Client: The site on my target, a redoxin domain-containing protein from Alteromonadaceae, features a tryptophan in a loop.

Target sequence: MLKKIICLLIFLVAPLSAQQAPDFSLKSPTLPKQLSQLKGKVVYVDFWASWCQPCRKSFPWMNQLQQKYSNDEFVMLAVNVDSDIDLAEIFLQQVPANFPIVYDPKGEIAAKFDLLGMPSSFIINKQGEIAYSHTGFFENKIADYQSEIESLLKHSSAAN

Starting minibinder: DDDDDDENPGVVYSEEDYERKKEWYMAYRRNHPDADDDDDEYNRASEKMMAKMRRRIERARARQ

The predicted pose of the binder on its target:
């Protein structure tokens, strides 16, 4: 009897591919119905709340990004996690947003992203994959955040 | 009274929003046990905000 065919335990260590972003309804008159329909664009998803002190600094910067990349394949989204959306509206009267707001008062979108702090942001590449994520917002890291976005914008969404 | 900053004067928060802030703050602490200067800023701001939220919630209850 011959042989051990060593059934090579094929531990194909599958390459860890970038994770697809969880899908959710955008409910915005200016965007497609679902996040997944924004494939082909770089999407910045920011989770925020009215009690988020760093958000008061990030929103002016996010307005500038939306303006800067208005002719690029870029979308800024902000997902609000206040359980009482009136608090979000009070915040927005003080801190204007020139980008779409998605309201998540029940926390269902936030749960899909498994947030590890507030604010949290996710930079989604043109293939719908989470390429970068950040917990907190720190002004000394703004140049890094912009470099990440620009790197993803340089990638072609499609070839022939 | 304790409504001292321009950013959220007189806002009354809910218990649910307080618990959400607390949960995400605890998650941040678990993932940054060796705090750097940015983490210290985040932690201090979080504790200050939670104390403000708690105080405003309790004050609103005392007036009922």
């Amino acid at each position: 009897m011959l042989k051990k065919i060593i059934c090579l335990l094929i531990f194909l260590v599958a390459p860890l591919s970038a994770q697809q972003a969880p899908d959710f309804s955008l409910k915005s008159p200016t965007l497609p119905k679902q996040l997944s329909q924004l494939k082909g664009k770089v999407v910045y998803v920011d989770f925020w709340a009215s009690w988020c002190q760093p958000c008061r600094k990030s929103f002016p910067w996010m307005n500038q990004l939306q303006q800067k990349y208005s002719n690029d394949e870029f979308v800024m989204l902000a997902v609000n996690v206040d359980s009482d959306i009136d608090l979000a509206e009070i915040f927005l009267q003080q801190v204007p947003a020139n980008f779409p707001i998605v309201y998540d008062p029940k926390g269902e979108i936030a749960a899909k992203f498994d947030l590890l702090g507030m604010p949290s942001s996710f930079i989604i590449n043109k293939q719908g994959e989470i390429a970068y994520s950040h917990t907190g917002f720190f002004e000394n890291k703004i140049a890094d955040y912009q470099s990440e976005i620009e790197s993803l914008l340089k990638h072609s969404s499609a070839a022939n | 009274d304790d409504d001292d900053d321009d950013e959220n004067p007189g806002v009354v928060y809910s218990e649910e929003d307080y618990e959400r802030k607390k949960e995400w703050y605890m998650a941040y602490r678990r993932n940054h046990p060796d705090a750097d200067d940015d983490d210290d800023e985040y932690n201090r701001a979080s504790e200050k905000m939670m104390a403000k939220m708690r105080r405003r919630i309790e004050r609103a209850r005392a007036r009922q």

How do they fit together?

Consultant: The structures and binding changes here all come from computation, not from experiment. That tryptophan is target W51, and binder Y13, K21, W24, M49 and M53 gather around it. The binder's two helices also reach target L116, M118 and F138, while its opening loop meets target R56.

Client: What do K to Y at position 22 and D to E at position 40 do?

Consultant: Computed binding goes down sharply. Neither position holds a steady target contact, before or after. Binder E7 loses its salt bridge to target R56, but the contacts don't explain why.

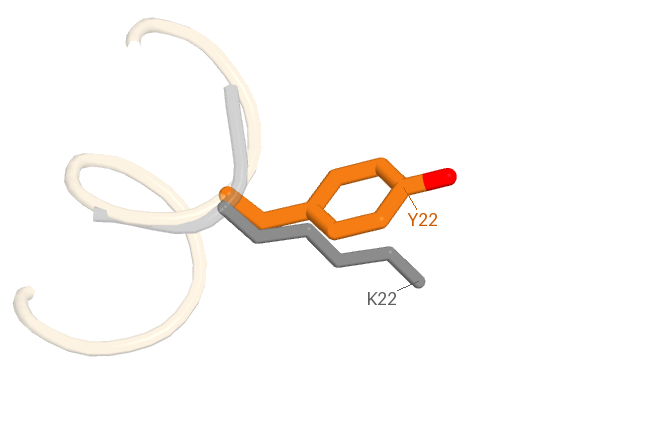
K to Y at position 22, with no target residue near enough to draw; close-ups show old side chains in gray, new ones in orange and target residues in blue. Dashes in these pictures mark polar contacts in a single prediction; the text follows the consensus of the predictions, so the two can differ.

Client: And D to E at position 5 with Y to F at position 42?

Consultant: Predicted affinity is far lower, with no reliable pose. Binder D5 has no steady contact, whereas Y42 rests on target M118, G136 and F138 and hydrogen-bonds to the M118 backbone. Phenylalanine lacks the hydroxyl for that bond, a plausible cause.

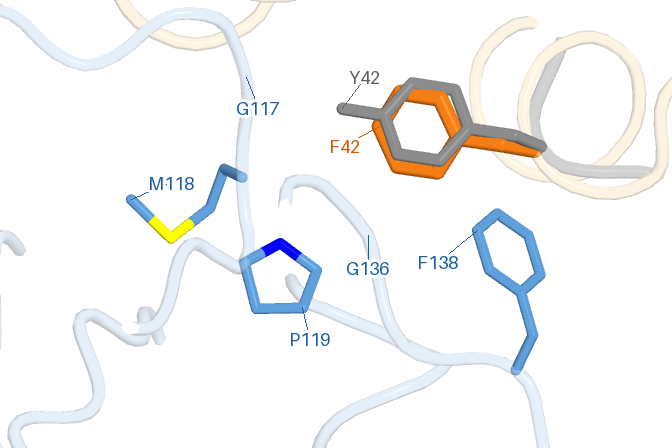
Y to F at position 42, overlaid on the earlier pose, near target M118, G136 and F138.

Client: What about Y to W at position 13 and Y to F at position 28?

Consultant: Computed binding goes up, making this variant the current lead. Binder W13 still lies against target W51 and adds a hydrogen bond to S50. Binder F28 keeps the backbone bond to target L116 and the packing on T135, so the hydroxyl seems dispensable there. Binder P9 and V11 also settle against target I90. Neither mutation can take sole credit.

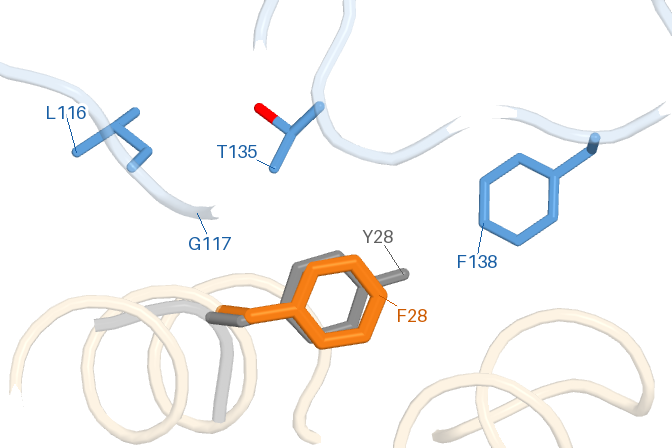
Y to F at position 28, beside target L116 and T135.

Client: On that lead, how do E to D at position 7 and D to M at position 17 fare?

Consultant: They are predicted to be very damaging, leaving the pose uncertain. Binder E7 hydrogen-bonds to target Q53, which a shorter acid may not reach. Binder D17 bonds to the side chain and backbone of target S83, a role methionine suits poorly.

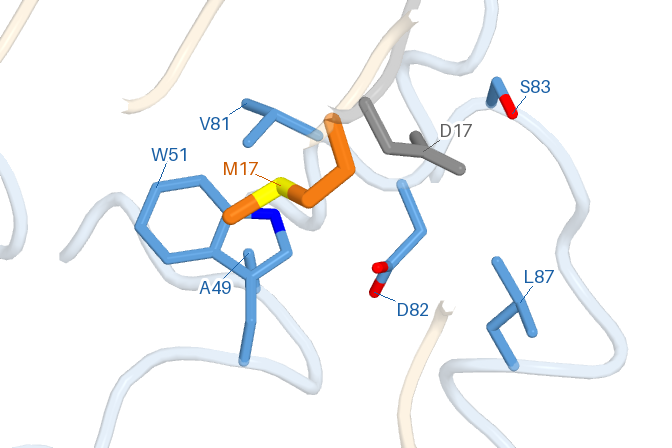
D to M at position 17, overlaid on the earlier pose, near target D82 and S83.

Client: Suppose I take E to I at position 7 and R to H at position 20?

Consultant: Computed binding drops steeply. Binder I7 still touches target R56 but loses the hydrogen bonds there and to Q53. Binder R20 bonds to the backbone of target V81 and P105, while the shorter H20 merely leans on V81. Some bonding to target S83 and Q94 goes too.

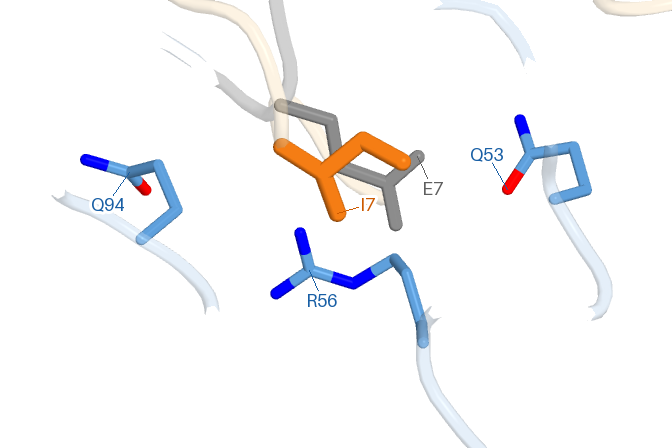
E to I at position 7, with target Q53, R56 and Q94.

Client: How about F to H at position 28 and N to K at position 31?

Consultant: Predicted affinity is much lower. Binder K31 presses on target L116, which N31 only grazes. Binder H28 keeps its backbone bond to target L116 but loses the packing on T135, perhaps because a smaller, more polar ring covers it less well.

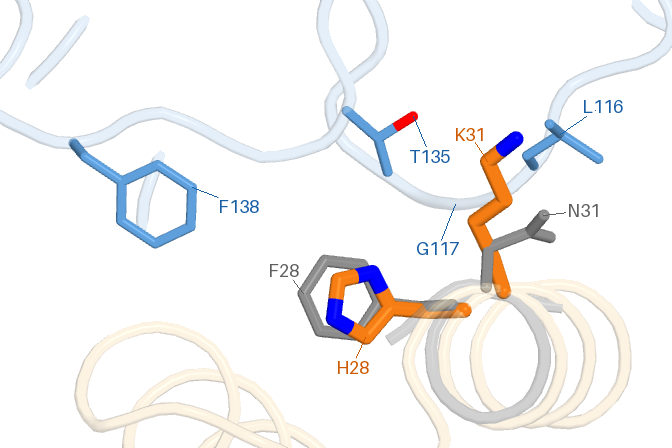
F to H at position 28 and N to K at position 31, near target L116 and T135.

Client: What follows from K to N at position 21 and A to S at position 45?

Consultant: The pair is predicted to be advantageous, and this variant becomes the current lead. Binder N21 sits against target W51 as the lysine does, and binder S45 brushes target Q53, where alanine has no steady contact. Such small differences don't account for the gain.

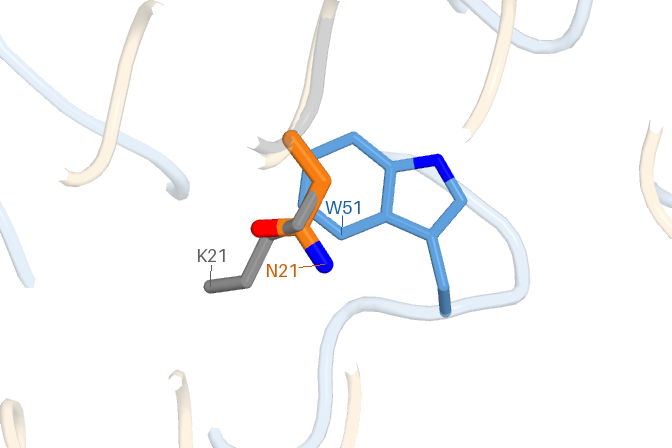
K to N at position 21, beside target W51.

Client: From there, what of D to S at position 1 and N to L at position 21?

Consultant: Computed binding goes down heavily, and no pose is dependable. Binder D1 has no steady contact, so suspicion falls on position 21. Leucine might seem a natural partner for target W51, but this spot may prefer a polar side chain such as lysine or asparagine.

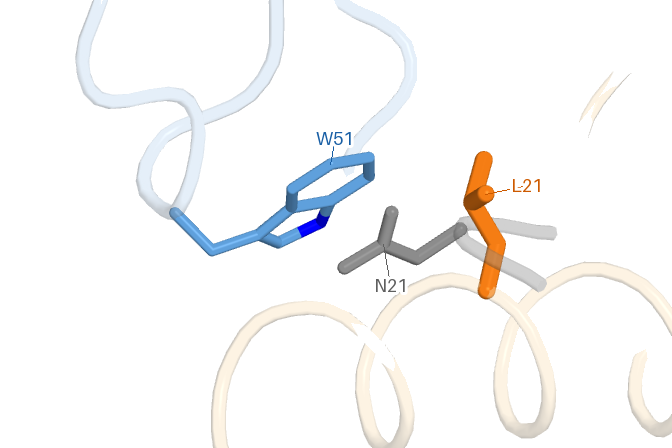
N to L at position 21, next to target W51.

Client: And E to V at position 7 with N to L at position 21?

Consultant: Again predicted affinity is far lower, without a trustworthy pose. Valine cannot make binder E7's salt bridge to target R56, though the recurring leucine beside target W51 could be enough to explain it.

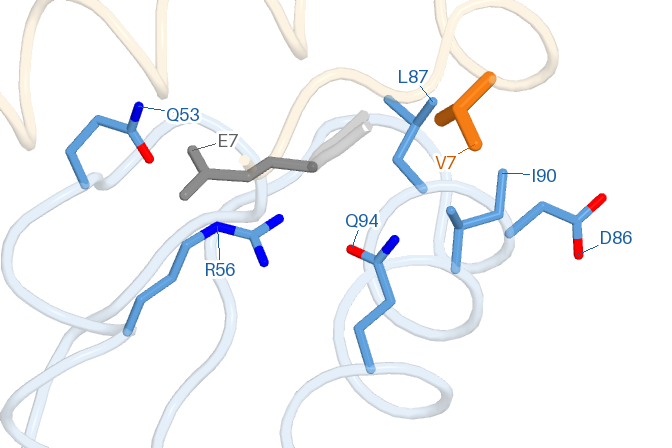
E to V at position 7, overlaid on the earlier pose, near target Q53 and R56.

Client: What happens with D to N at position 6 and E to L at position 7?

Consultant: These mutations are predicted to be tolerated, with little change, so the current lead stays. Binder N6 keeps the backbone bond to target Q94. Binder L7 gives up the salt bridge and the bond to target Q53, yet retains its packing and backbone bond with R56, while binder N8 gains a bond to the target S50 backbone. The charge at position 7 therefore looks optional, at least in this pairing.

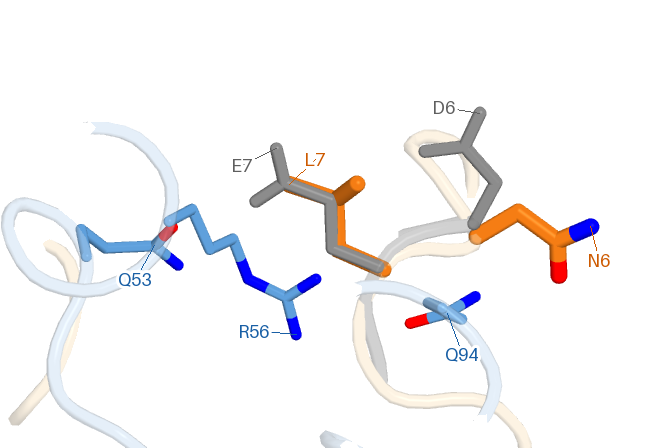
D to N at position 6 and E to L at position 7, with target Q53, R56 and Q94.

Client: How do E to D at position 7 and D to E at position 17 compare?

Consultant: Computed binding falls a long way, and the pose is unresolved. Both charges survive, so length may be the issue. Binder D7 could pack less well on target R56, while binder E17 could misalign the bonds to target S83 or crowd the like-charged D82.

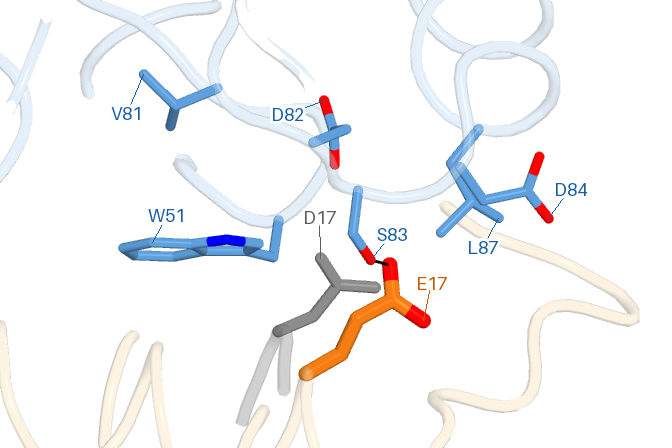
D to E at position 17, near target D82 and S83.

Client: What about D to W at position 17 and N to L at position 21?

Consultant: This variant is predicted to be severely damaging, with no credible pose. A bulky ring replaces the carboxylate that engages target S83, but the suspect leucine beside target W51 prevents separating their effects.

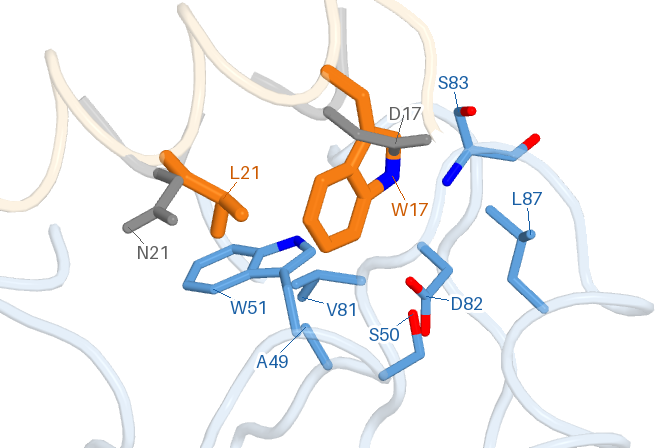
D to W at position 17 and N to L at position 21, overlaid on the earlier pose, near target W51 and S83.

Client: And D to L at position 6 with F to I at position 28?

Consultant: Predicted affinity is much lower, and the placement is uncertain. Binder D6 reaches target Q94 through its backbone, which leucine could also do. Branched isoleucine may be a poor substitute for binder F28's flat ring against target T135.

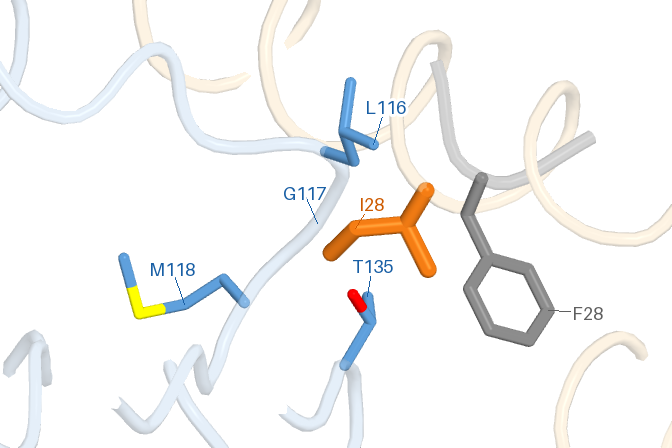
F to I at position 28, overlaid on the earlier pose, near target L116 and T135.

Client: What do R to E at position 20 and N to D at position 31 bring?

Consultant: A large fall in computed binding, with no settled pose. Glutamate cannot donate binder R20's hydrogen bonds to the backbone of target V81 and P105, and nearby target D82 and D104 may repel it. Binder N31 has only a glancing contact with target L116.

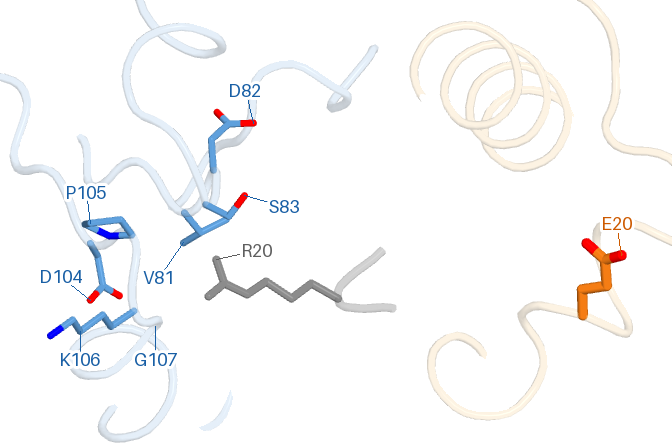
R to E at position 20, overlaid on the earlier pose, near target V81, D82, D104 and P105.

Client: How about N to P at position 8 and E to A at position 16?

Consultant: Together they are predicted to be highly damaging, and no reliable pose emerges. Binder N8 only skims target S50, R56 and Q94, and binder E16 skims S83, so contacts explain little. Proline might distort the loop.

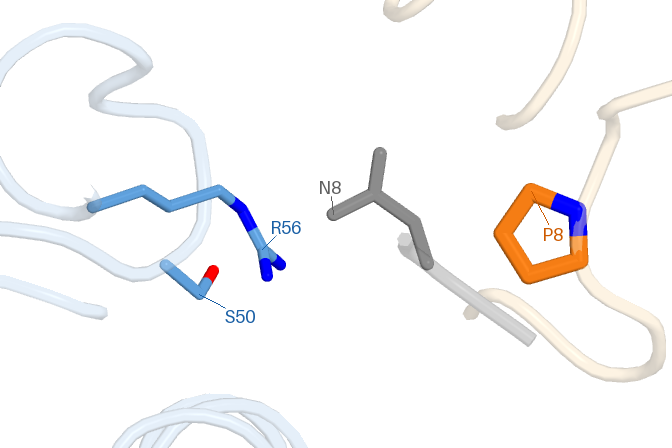
N to P at position 8, overlaid on the earlier pose, near target S50 and R56.

Client: And N to L at position 8 with F to M at position 28?

Consultant: Computed binding goes far down, with the pose in doubt. Binder position 8 loses a polar group near target S50, and position 28 loses its ring against target T135. Either could matter.

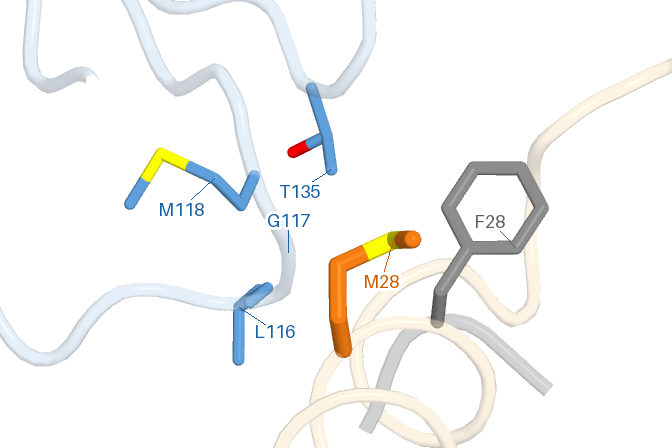
F to M at position 28, overlaid on the earlier pose, near target L116 and T135.

Client: What about M to K at position 49 and I to R at position 57?

Consultant: Predicted affinity is far lower, with no convincing pose. Binder M49 lies against target W51 and Q53, where a charge may be costly to bury. Binder I57 has no steady target contact, though arginine could disturb the binder's own fold.

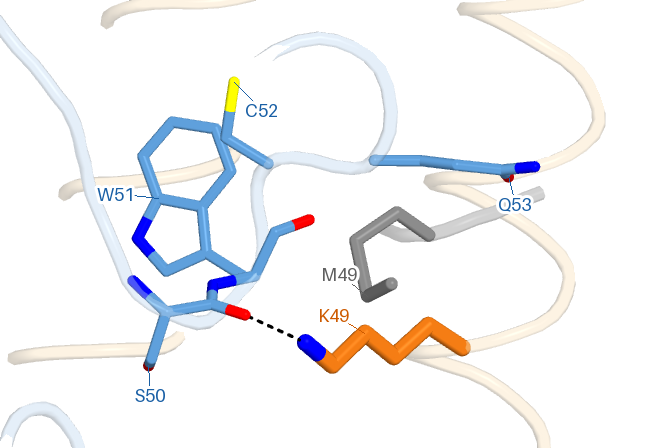
M to K at position 49, near target W51 and Q53.

Client: Which design comes out best?

Consultant: The one carrying Y to W at position 13, K to N at position 21, Y to F at position 28 and A to S at position 45. Its predicted affinity is far higher than the start's, and its modelled interface is confident.

Final sequence: DDDDDDENPGVVWSEEDYERNKEWYMAFRRNHPDADDDDDEYNRSSEKMMAKMRRRIERARARQ

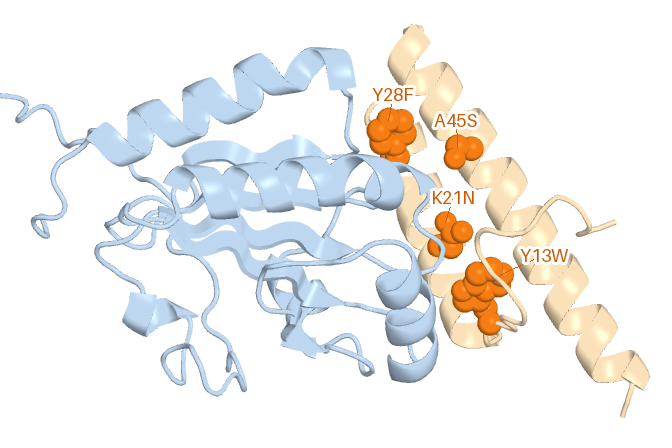
The final complex, with the target in pale blue, the binder in pale orange and side chains that differ from the start as orange spheres.

Client: So what does this target want from a binder?

Consultant: The predictions favor surrounding target W51 with binder W13, W24, M49 and M53, plus a polar N21. Binder W24 also spans target V81, L115, G117 and M118, although no variant tests it. They favor phenylalanine or tyrosine at position 28 against target T135, and tyrosine at 42 to bond with the M118 backbone. Binder D17 suits target S83, and R20 suits the backbone of V81 and P105. Position 7 can pack on target R56 as glutamate or leucine.

Since mutations come in pairs, the warnings are inferences: avoid leucine at 21, longer side chains at 17, histidine or glutamate at 20, histidine or aliphatic residues at 28, phenylalanine at 42 and lysine at 49.